Side-chain swaps in an antibody Fv against a DNA-packaging protein

The target is a DNA-packaging protein from Lactobacillaceae: MAVTPEDIKNSLRIDVTADDVMIQQYIDNAKAYVQEAVDSDTDLTQYTQYDFAVSLLTQFWYQNRVIDMQQTPYQVVSMIQQLRGLIS

The starting Fv is: VH: QVQLQQSGPRLVRPSQTLSLTCAISGDSITSTKYTWNWIRQSPSRGLEWLGYTLIIGGVYNDYAVSVKSRITVNPDTSRNQFTLQLNSVTPEDTALYYCARVGKKGEIDYWGQGTLVTVSS VL: QSALTQPASVSGSPGQSITISCTGTSSDIGGFNAVSWYQQHPDKAPKVLLYYVSNRPSGVSSRFSGSKSGNTASLTISGLQAEDQADYHCSSVNINGQRVFGGGTKLTVL

Modelled complex:
Amino acid sequence: MAVTPEDIKNSLRIDVTADDVMIQQYIDNAKAYVQEAVDSDTDLTQYTQYDFAVSLLTQFWYQNRVIDMQQTPYQVVSMIQQLRGLIS
Amino acid sequence: QVQLQQSGPRLVRPSQTLSLTCAISGDSITSTKYTWNWIRQSPSRGLEWLGYTLIIGGVYNDYAVSVKSRITVNPDTSRNQFTLQLNSVTPEDTALYYCARVGKKGEIDYWGQGTLVTVSS
Amino acid sequence: QSALTQPASVSGSPGQSITISCTGTSSDIGGFNAVSWYQQHPDKAPKVLLYYVSNRPSGVSSRFSGSKSGNTASLTISGLQAEDQADYHCSSVNINGQRVFGGGTKLTVL
């Protein structure tokens, strides 16, 4: 299932809409990041690992948006490495 | 043209640490599409993957289960190289050690020249 | 004990086709596409022949082809030549990110 701002807000226990546009921008950027890391052309939306990686990376960037945090979470890297071996 | 140049001692005593270095030319260790690996080969065990380092928004490592408690692989971005440290070696660690570049599709496309390391008193 | 099983040796005559098998579990090979094959001549480092089951790198002869069905990957060498005499290794990256190798196959060209 596609990751939505509501999914991110539920995971982070956010109950307002003030950041919905910014959260969607983080989702879009996380999708691009994971796509480029795995493969530029393959449709990844059929893999649960993709949705998990996008969700985790979005949550990480949102929570750390006011500090200079450049790290990729270990679980996201693990999903990228799994996806590299799963796609056809 | 990518080249992997290995260096390090060829004789290590039991219980000591085996240390090898792999210098990269023609590519950057910071490339996100490659993992930088150590692989060894012996007559009794054949080819055996030991571990890698990957730089993608930070330094990430993964290691073979069989050596995970004894191994460290470290990148050195300033020298464009990576190292193997294998602690508490025994004669069973005697092998031909290779460093290697591995791509997104699992291909080992460049290998170092190999270093035969003997673990012996 | 290798995670992937290959025949210890295979032989063939010039011009023939031969196939080398590589078999493991679903978690080691069957469920994943990061399967690769390496040729190793004596005293040389291995050289990649195929990756991602069947992709052939630039400079590798089209006589080398690969496939996978279930838990078995196969390397086929057609039009066997004397220089094909070498050791052949299969490798896979499994679900846990562990790279595993077969025990190797010695190909003799008679």
């Amino acid at each position: 299932m596609a990751v939505t701002p509501e999914d991110i807000k539920n995971s982070l226990r956010i109950d307002v809409t003030a950041d919905d546009v910014m959260i969607q921008q983080y989702i879009d950027n996380a999708k691009a990041y994971v796509q480029e890391a795995v493969d530029s052309d393959t449709d990844l939306t059929q893999y649960t690992q993709y949705d998990f990686a996008v969700s985790l990376l979005t949550q990480f960037w949102y929570q750390n948006r006011v500090i200079d945090m450049q790290q990729t979470p270990y679980q996201v890297v693990s999903m990228i490495q799994q996806l590299r071996g799963l796609i056809s | 043209q990518v080249q992997l140049q290995q260096s390090g001692p060829r004789l290590v005593r039991p219980s000591q640490t085996l240390s090898l270095t792999c210098a990269i030319s023609g590519d950057s260790i910071t490339s996100t599409k490659y993992t930088w690996n150590w692989i060894r080969q012996s007559p009794s065990r054949g080819l055996e993957w030991l571990g890698y380092t990957l730089i993608i928004g930070g330094v990430y490592n993964d290691y073979a289960v069989s050596v995970k408690s004894r191994i460290t692989v470290n990148p050195d971005t300033s020298r464009n190289q990576f190292t193997l440290q294998l602690n508490s070696v025994t004669p069973e660690d005697t092998a031909l050690y290779y460093c290697a570049r591995v791509g997104k599709k699992g291909e080992i496309d460049y290998w170092g020249q190999g270093t035969l390391v003997t673990v012996s008193s | 004990q290798s995670a992937l099983t290959q025949p210890a040796s295979v032989s063939g005559s010039p011009g023939q086709s031969i196939t080398i098998s590589c078999t493991g579990t679903s978690s080691d090979i069957g469920g994943f596409n990061a399967v690769s094959w390496y040729q190793q001549h004596p005293d040389k480092a291995p050289k990649v022949l195929l990756y991602y089951v069947s992709n052939r790198p630039s400079g590798v002869s089209s006589r080398f082809s690969g496939s996978k069905s279930g838990n078995t990957a196969s390397l086929t060498i057609s039009g066997l030549q004397a220089e094909d005499q070498a050791d052949y290794h299969c490798s896979s990256v499994n679900i846990n990110g562990q790279r595993v190798f077969g025990g190797g196959t010695k190909l003799t060209v008679l």

The site spans two helical stretches of the target, Y33 to V38 and Y74 to L86, with loop residues D39, Q70 to P73, I87 and S88. Binder residues are marked VH or VL, and unmarked residues are the target's. Numbering is sequential along each chain, with no antibody scheme. Every structure and change in binding here is computed, not measured. Each candidate is compared with the parent, the best design so far, and its swaps carry forward only where stated.

1. The swap is Y to F at VL position 52, in CDR-L2. The tyrosine hydrogen-bonds to the backbone of R84 and I87 and rests against G85 and I87. This is predicted to be strongly deleterious, and no reliable pose emerges. Only a hydroxyl is removed, so its bonds probably anchor the helix end.

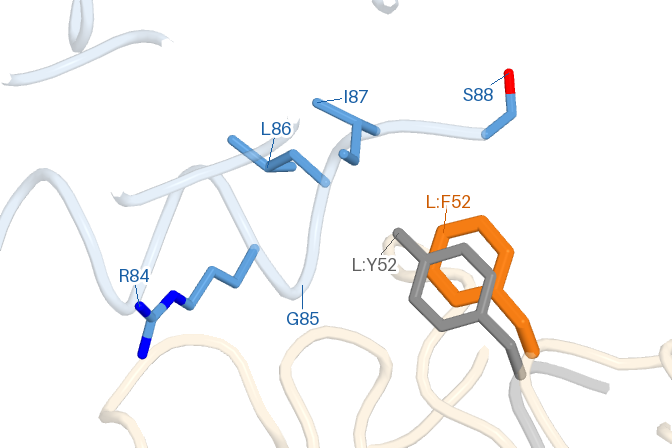
VL Y52F near R84 to S88, with the old side chain gray, the new one orange and target residues blue. Dashes in these pictures mark polar contacts in a single prediction; the text follows the consensus of the predictions, so the two can differ.

2. In VH, T to S at position 32 accompanies I to A at position 56. Their backbones bond to R84 and T72 respectively, and the isoleucine touches V77. The candidate underperforms badly in silico and cannot be placed with confidence. Lost packing may contribute, though either swap could be responsible.

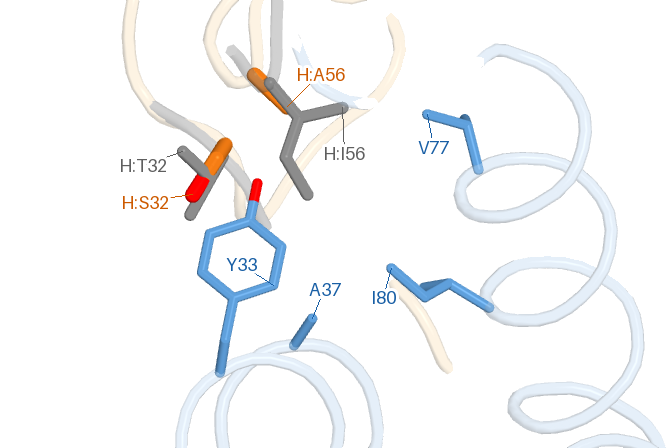
VH I56A and T32S laid onto the parent's pose, near Y33, A37, V77 and I80.

3. G to Y at VH position 57 comes with I to T at VL position 95. The glycine bonds backbone to backbone with T72, while the isoleucine grazes Q82. The pair is expected to reduce affinity sharply. Without a dependable pose, the cause stays open.

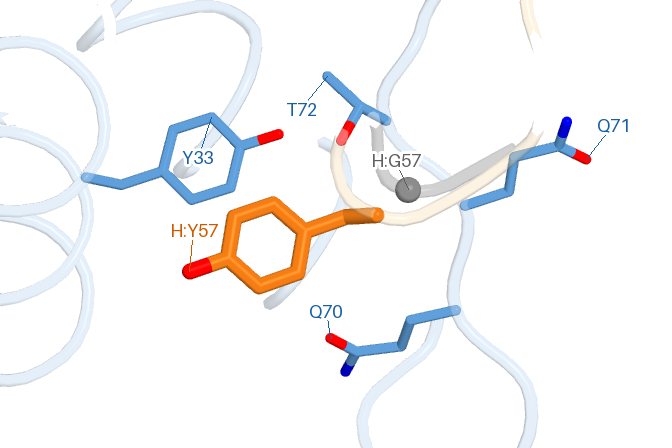
VH G57Y beside Y33 and Q70 to T72.

4. VH takes I to K at position 56 and K to D at position 104. The isoleucine contacts T72 and V77; the lysine bonds to the E36 backbone and lies against R84 despite their like charges. The prediction is strongly deleterious, with no trustworthy pose. Any attraction to R84 may be outweighed by losing the lysine's reach or putting charge beside V77.

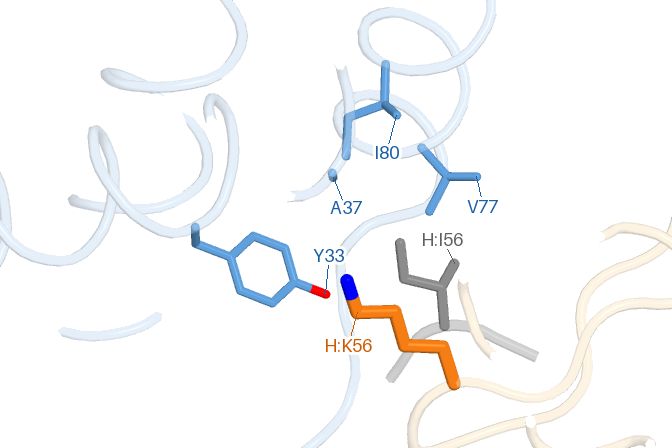
VH I56K laid onto the parent's pose, near V77 and I80.

5. T to F at VH position 32 joins F to Y at VL position 32. The threonine's backbone bonds to R84, and the phenylalanine touches L86. This candidate outperforms in silico and becomes the parent. VH F32 keeps the bond and covers E36 and A37, while VL Y32 contacts G85 and L86. Added packing on either helix could explain the gain.

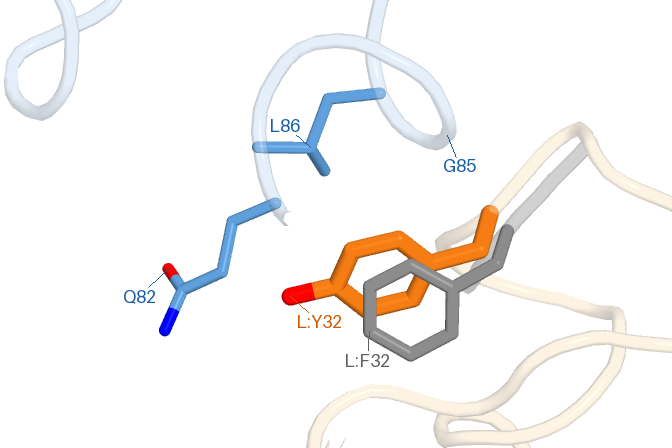
VL F32Y beside Q82, G85 and L86.

6. The VH swaps are G to Y at position 57, which bonds to T72, and K to R at position 104, which contacts E36 and R84. A large reduction in affinity is expected. Yet those contacts survive, the tyrosine adds Y33 and Q71, and the arginine adds V38. The contacts do not explain the loss.

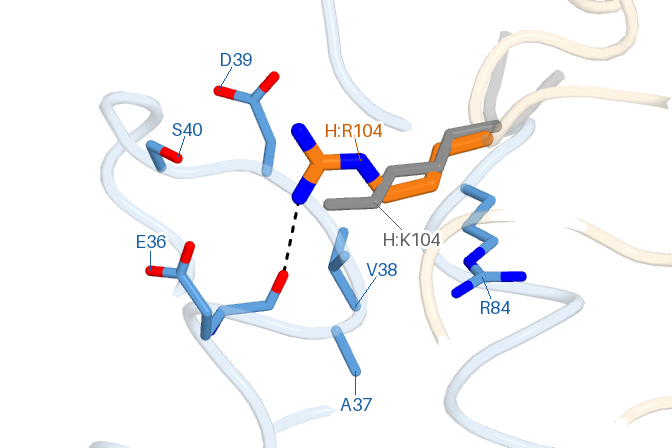
VH K104R near E36 to S40 and R84.

7. In VH, F to A at position 32 is paired with L to W at position 54. The phenylalanine covers E36 and A37; the leucine only brushes V77 and Q81. The pair is predicted to be beneficial and carries forward. VH A32 loses that packing, but VH W54 spreads across V77, I80, Q81 and R84, and VH K33 gains a backbone bond to R84. The broad indole probably fills space that leucine leaves empty.

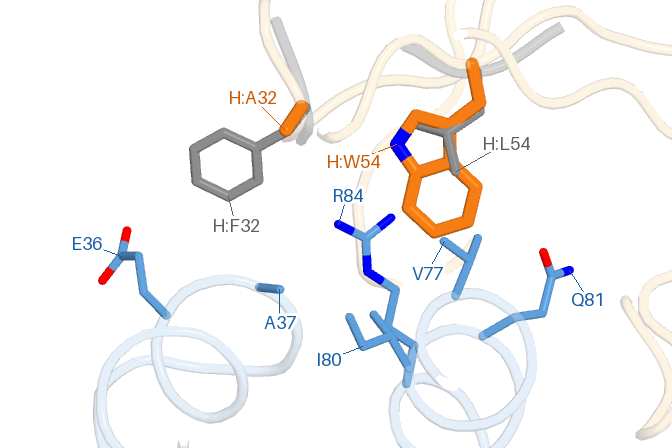
VH L54W and F32A with E36, A37, V77, I80, Q81 and R84.

8. Y to S at VH position 60 comes with Y to N at VL position 32. The first tyrosine contacts T72, Y74 and V77, the second Q81, Q82, G85 and L86. The candidate underperforms in silico. The serine scarcely reaches the target, the asparagine holds no stable contact, and the pose shifts. Small polar side chains seem too short to replace these rings.

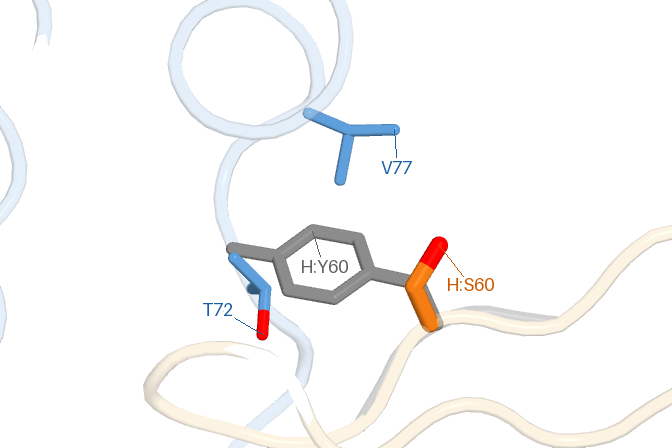
VH Y60S near T72 and V77, with the parent laid onto the new pose.

9. VH receives I to S at position 56, which touches V77, and K to L at position 104, which bonds to the E36 backbone. Affinity is expected to fall steeply, and the pose is unresolved. Serine offers little nonpolar surface and leucine's side chain cannot hydrogen-bond, so both may contribute.

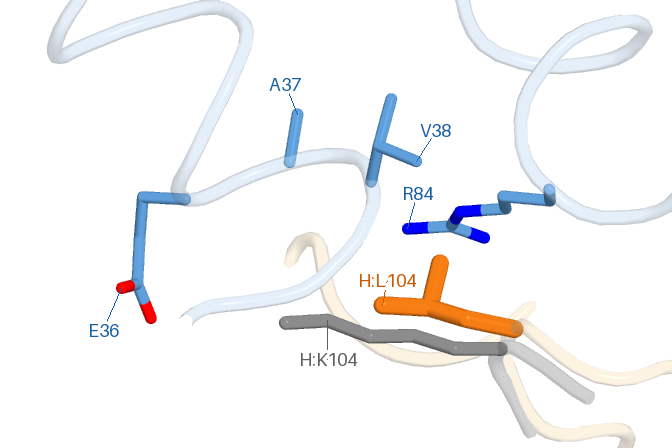
VH K104L laid onto the parent's pose, near E36 to V38 and R84.

10. In VH, Y to T at position 52 accompanies K to E at position 104. This tyrosine has no lasting target contact in the parent; the lysine engages E36 and R84. The swaps are predicted to be highly deleterious. The E36 bond disappears, the glutamate sits near D39, and the pose moves. Repulsion between the two acids is a plausible cause.

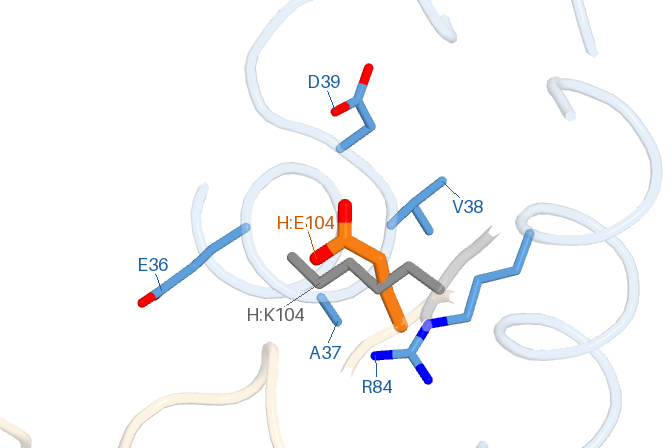
VH K104E near E36 to D39 and R84.

11. The swap is A to F at VL position 34, where alanine skims G85. It is predicted to be neutral, and the parent stays. The ring meets R84 and G85, but the parent's salt bridge from VH K105 to D39 is lost, perhaps cancelling the benefit.

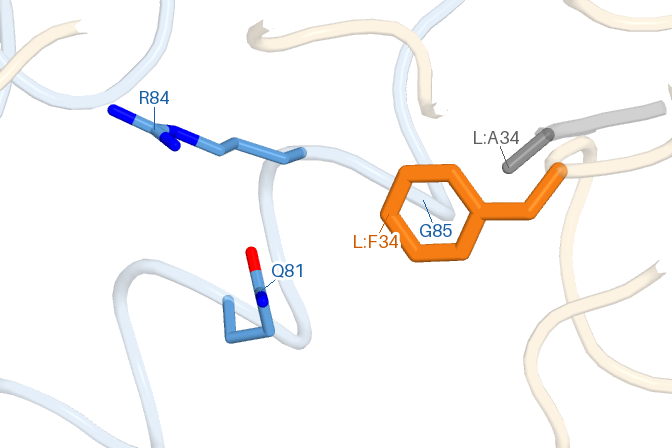
VL A34F beside Q81, R84 and G85.

12. VL takes Y to F at position 52 and I to N at position 95. The tyrosine bonds to the backbone of R84, G85 and I87, and the isoleucine leans on Q82. In silico, the candidate greatly underperforms. The phenylalanine retains only packing against I87, and the asparagine hardly meets Q82. Candidate 1 suggests that the missing hydroxyl could suffice.

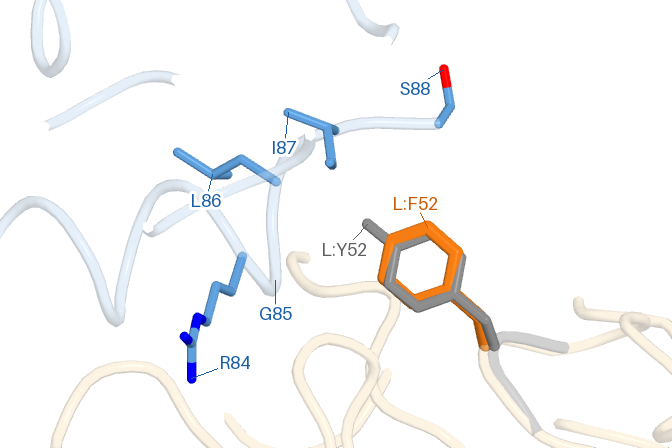
VL Y52F alongside R84 to S88.

13. A to F at VH position 32 replaces a residue whose only contact is a backbone bond to R84. The swap is expected to enhance affinity and gives the new parent. The ring again covers E36 and A37, likely burying more surface. This implies that the gain in candidate 7 comes from VH W54.

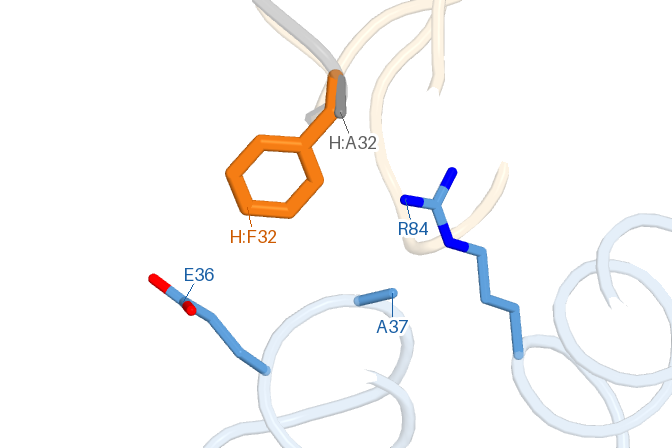
VH A32F with E36, A37 and R84.

14. In VH, I to W at position 56 joins Y to N at position 60. Both old residues contact T72 and V77, and the tyrosine also covers Y74. The combination is predicted to be severely deleterious. The tryptophan reaches Y33, A37, T72, V76 and I80, and the asparagine bonds to Q71 but leaves Y74. Meanwhile VH K33 and VH W54 lose R84, and the D39 salt bridge breaks. The new contacts may displace more valuable ones.

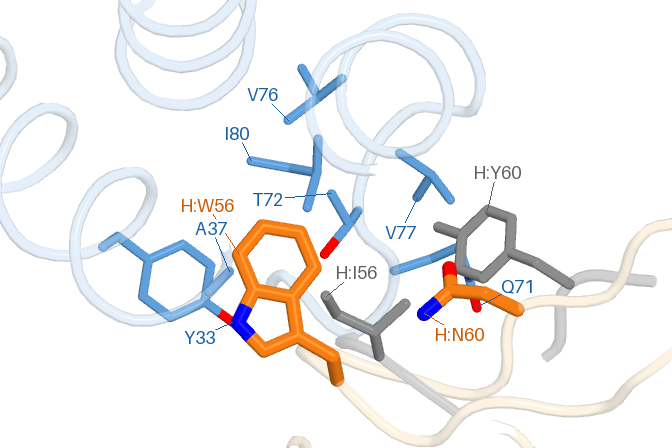
VH I56W and Y60N among Y33, A37, Q71, T72, V76, V77 and I80.

15. G to L at VL position 97 alters a CDR-L3 residue whose backbone bonds to Q81. Reduced affinity is expected. The leucine lies against Q81 and Q82, but that bond goes, as do the bonds from VH F32 and VH K33 to R84. Its bulk may nudge the helix out of place.

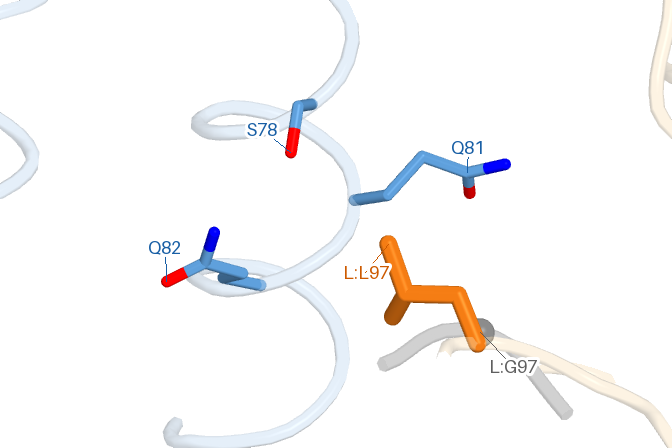
VL G97L near S78, Q81 and Q82.

16. W to I at VH position 54 is combined with I to F at VL position 95. The tryptophan covers V77, I80 and R84, and the isoleucine Q82 and L86. This candidate underperforms by a wide margin in silico, with no convincing pose. Losing the indole is a likely cause, though crowding by the new ring is also possible.

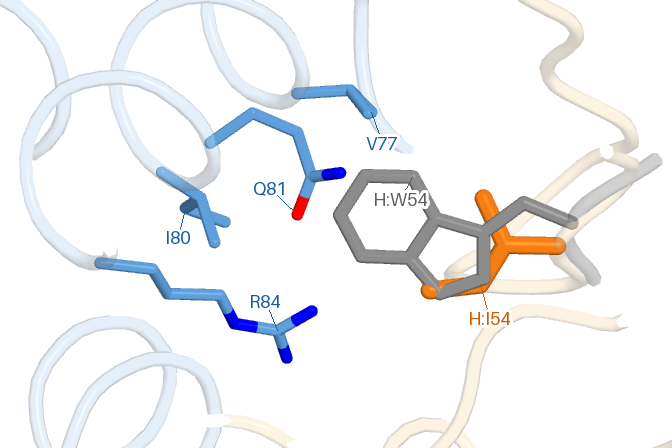
VH W54I with V77, I80, Q81 and R84.

17. I to G at VH position 56 accompanies Y to F at VL position 32. The isoleucine touches V77, and the tyrosine now hydrogen-bonds to Q81, Q82 and G85. The predicted effect is strongly deleterious, and the binder's placement is uncertain. A looser CDR-H2 loop, the missing hydroxyl, or both could account for it.

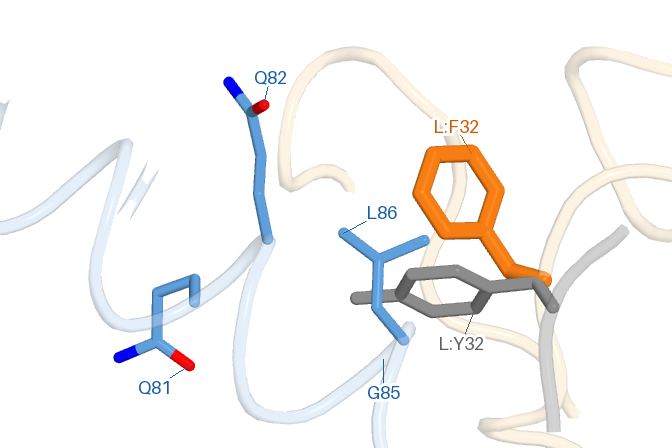
VL Y32F beside Q81, Q82, G85 and L86.

18. K to E at VH position 33 comes with Y to L at VL position 32. The lysine's backbone bonds to R84; the tyrosine engages Q81, Q82, G85 and L86. Together they are expected to reduce affinity greatly. The glutamate keeps the backbone bond, whereas the leucine only grazes G85 and L86. That points toward the lost tyrosine, without excluding the charge reversal.

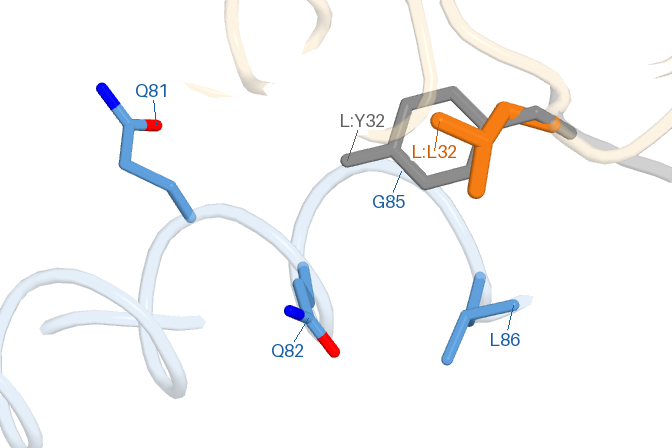
VL Y32L near Q81, Q82, G85 and L86.

The best design overall is candidate 13, which far outperforms the start in silico. It carries T to F at VH position 32, L to W at VH position 54 and F to Y at VL position 32, and its interface is modelled with moderate confidence.

Its sequence is: VH: QVQLQQSGPRLVRPSQTLSLTCAISGDSITSFKYTWNWIRQSPSRGLEWLGYTWIIGGVYNDYAVSVKSRITVNPDTSRNQFTLQLNSVTPEDTALYYCARVGKKGEIDYWGQGTLVTVSS VL: QSALTQPASVSGSPGQSITISCTGTSSDIGGYNAVSWYQQHPDKAPKVLLYYVSNRPSGVSSRFSGSKSGNTASLTISGLQAEDQADYHCSSVNINGQRVFGGGTKLTVL

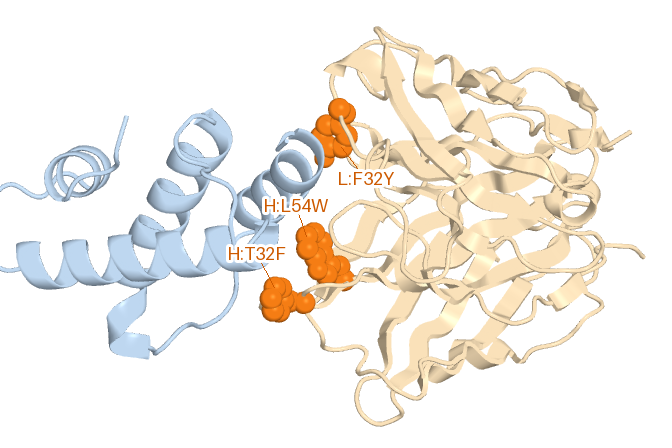
The whole final complex, with the target pale blue, the binder pale orange and side chains that differ from the start as orange spheres.

Against this target, the predictions favor aromatic rings on the helices and hydrogen bonds to exposed backbone. The clearest cases are phenylalanine at VH 32 over E36 and A37, tryptophan at VH 54 across V77, I80 and R84, and tyrosine at VL 52, bonding to the backbone of R84, G85 and I87.

Other preferences rest on paired swaps and are less certain. They include tyrosine at VL 32 and VH 60, each offering a ring and a hydroxyl, isoleucine at VH 56 and VL 95 for compact packing, and glycine at VH 57 beside T72. Lysine appears to suit VH 104, reaching the E36 backbone despite nearby R84.

The predictions also favor keeping glycine at VL 97, and they argue against stripping the interface tyrosines of their hydroxyls or placing an acid near D39. Extra bulk is best avoided where its new contacts come at the cost of existing bonds to R84 and D39.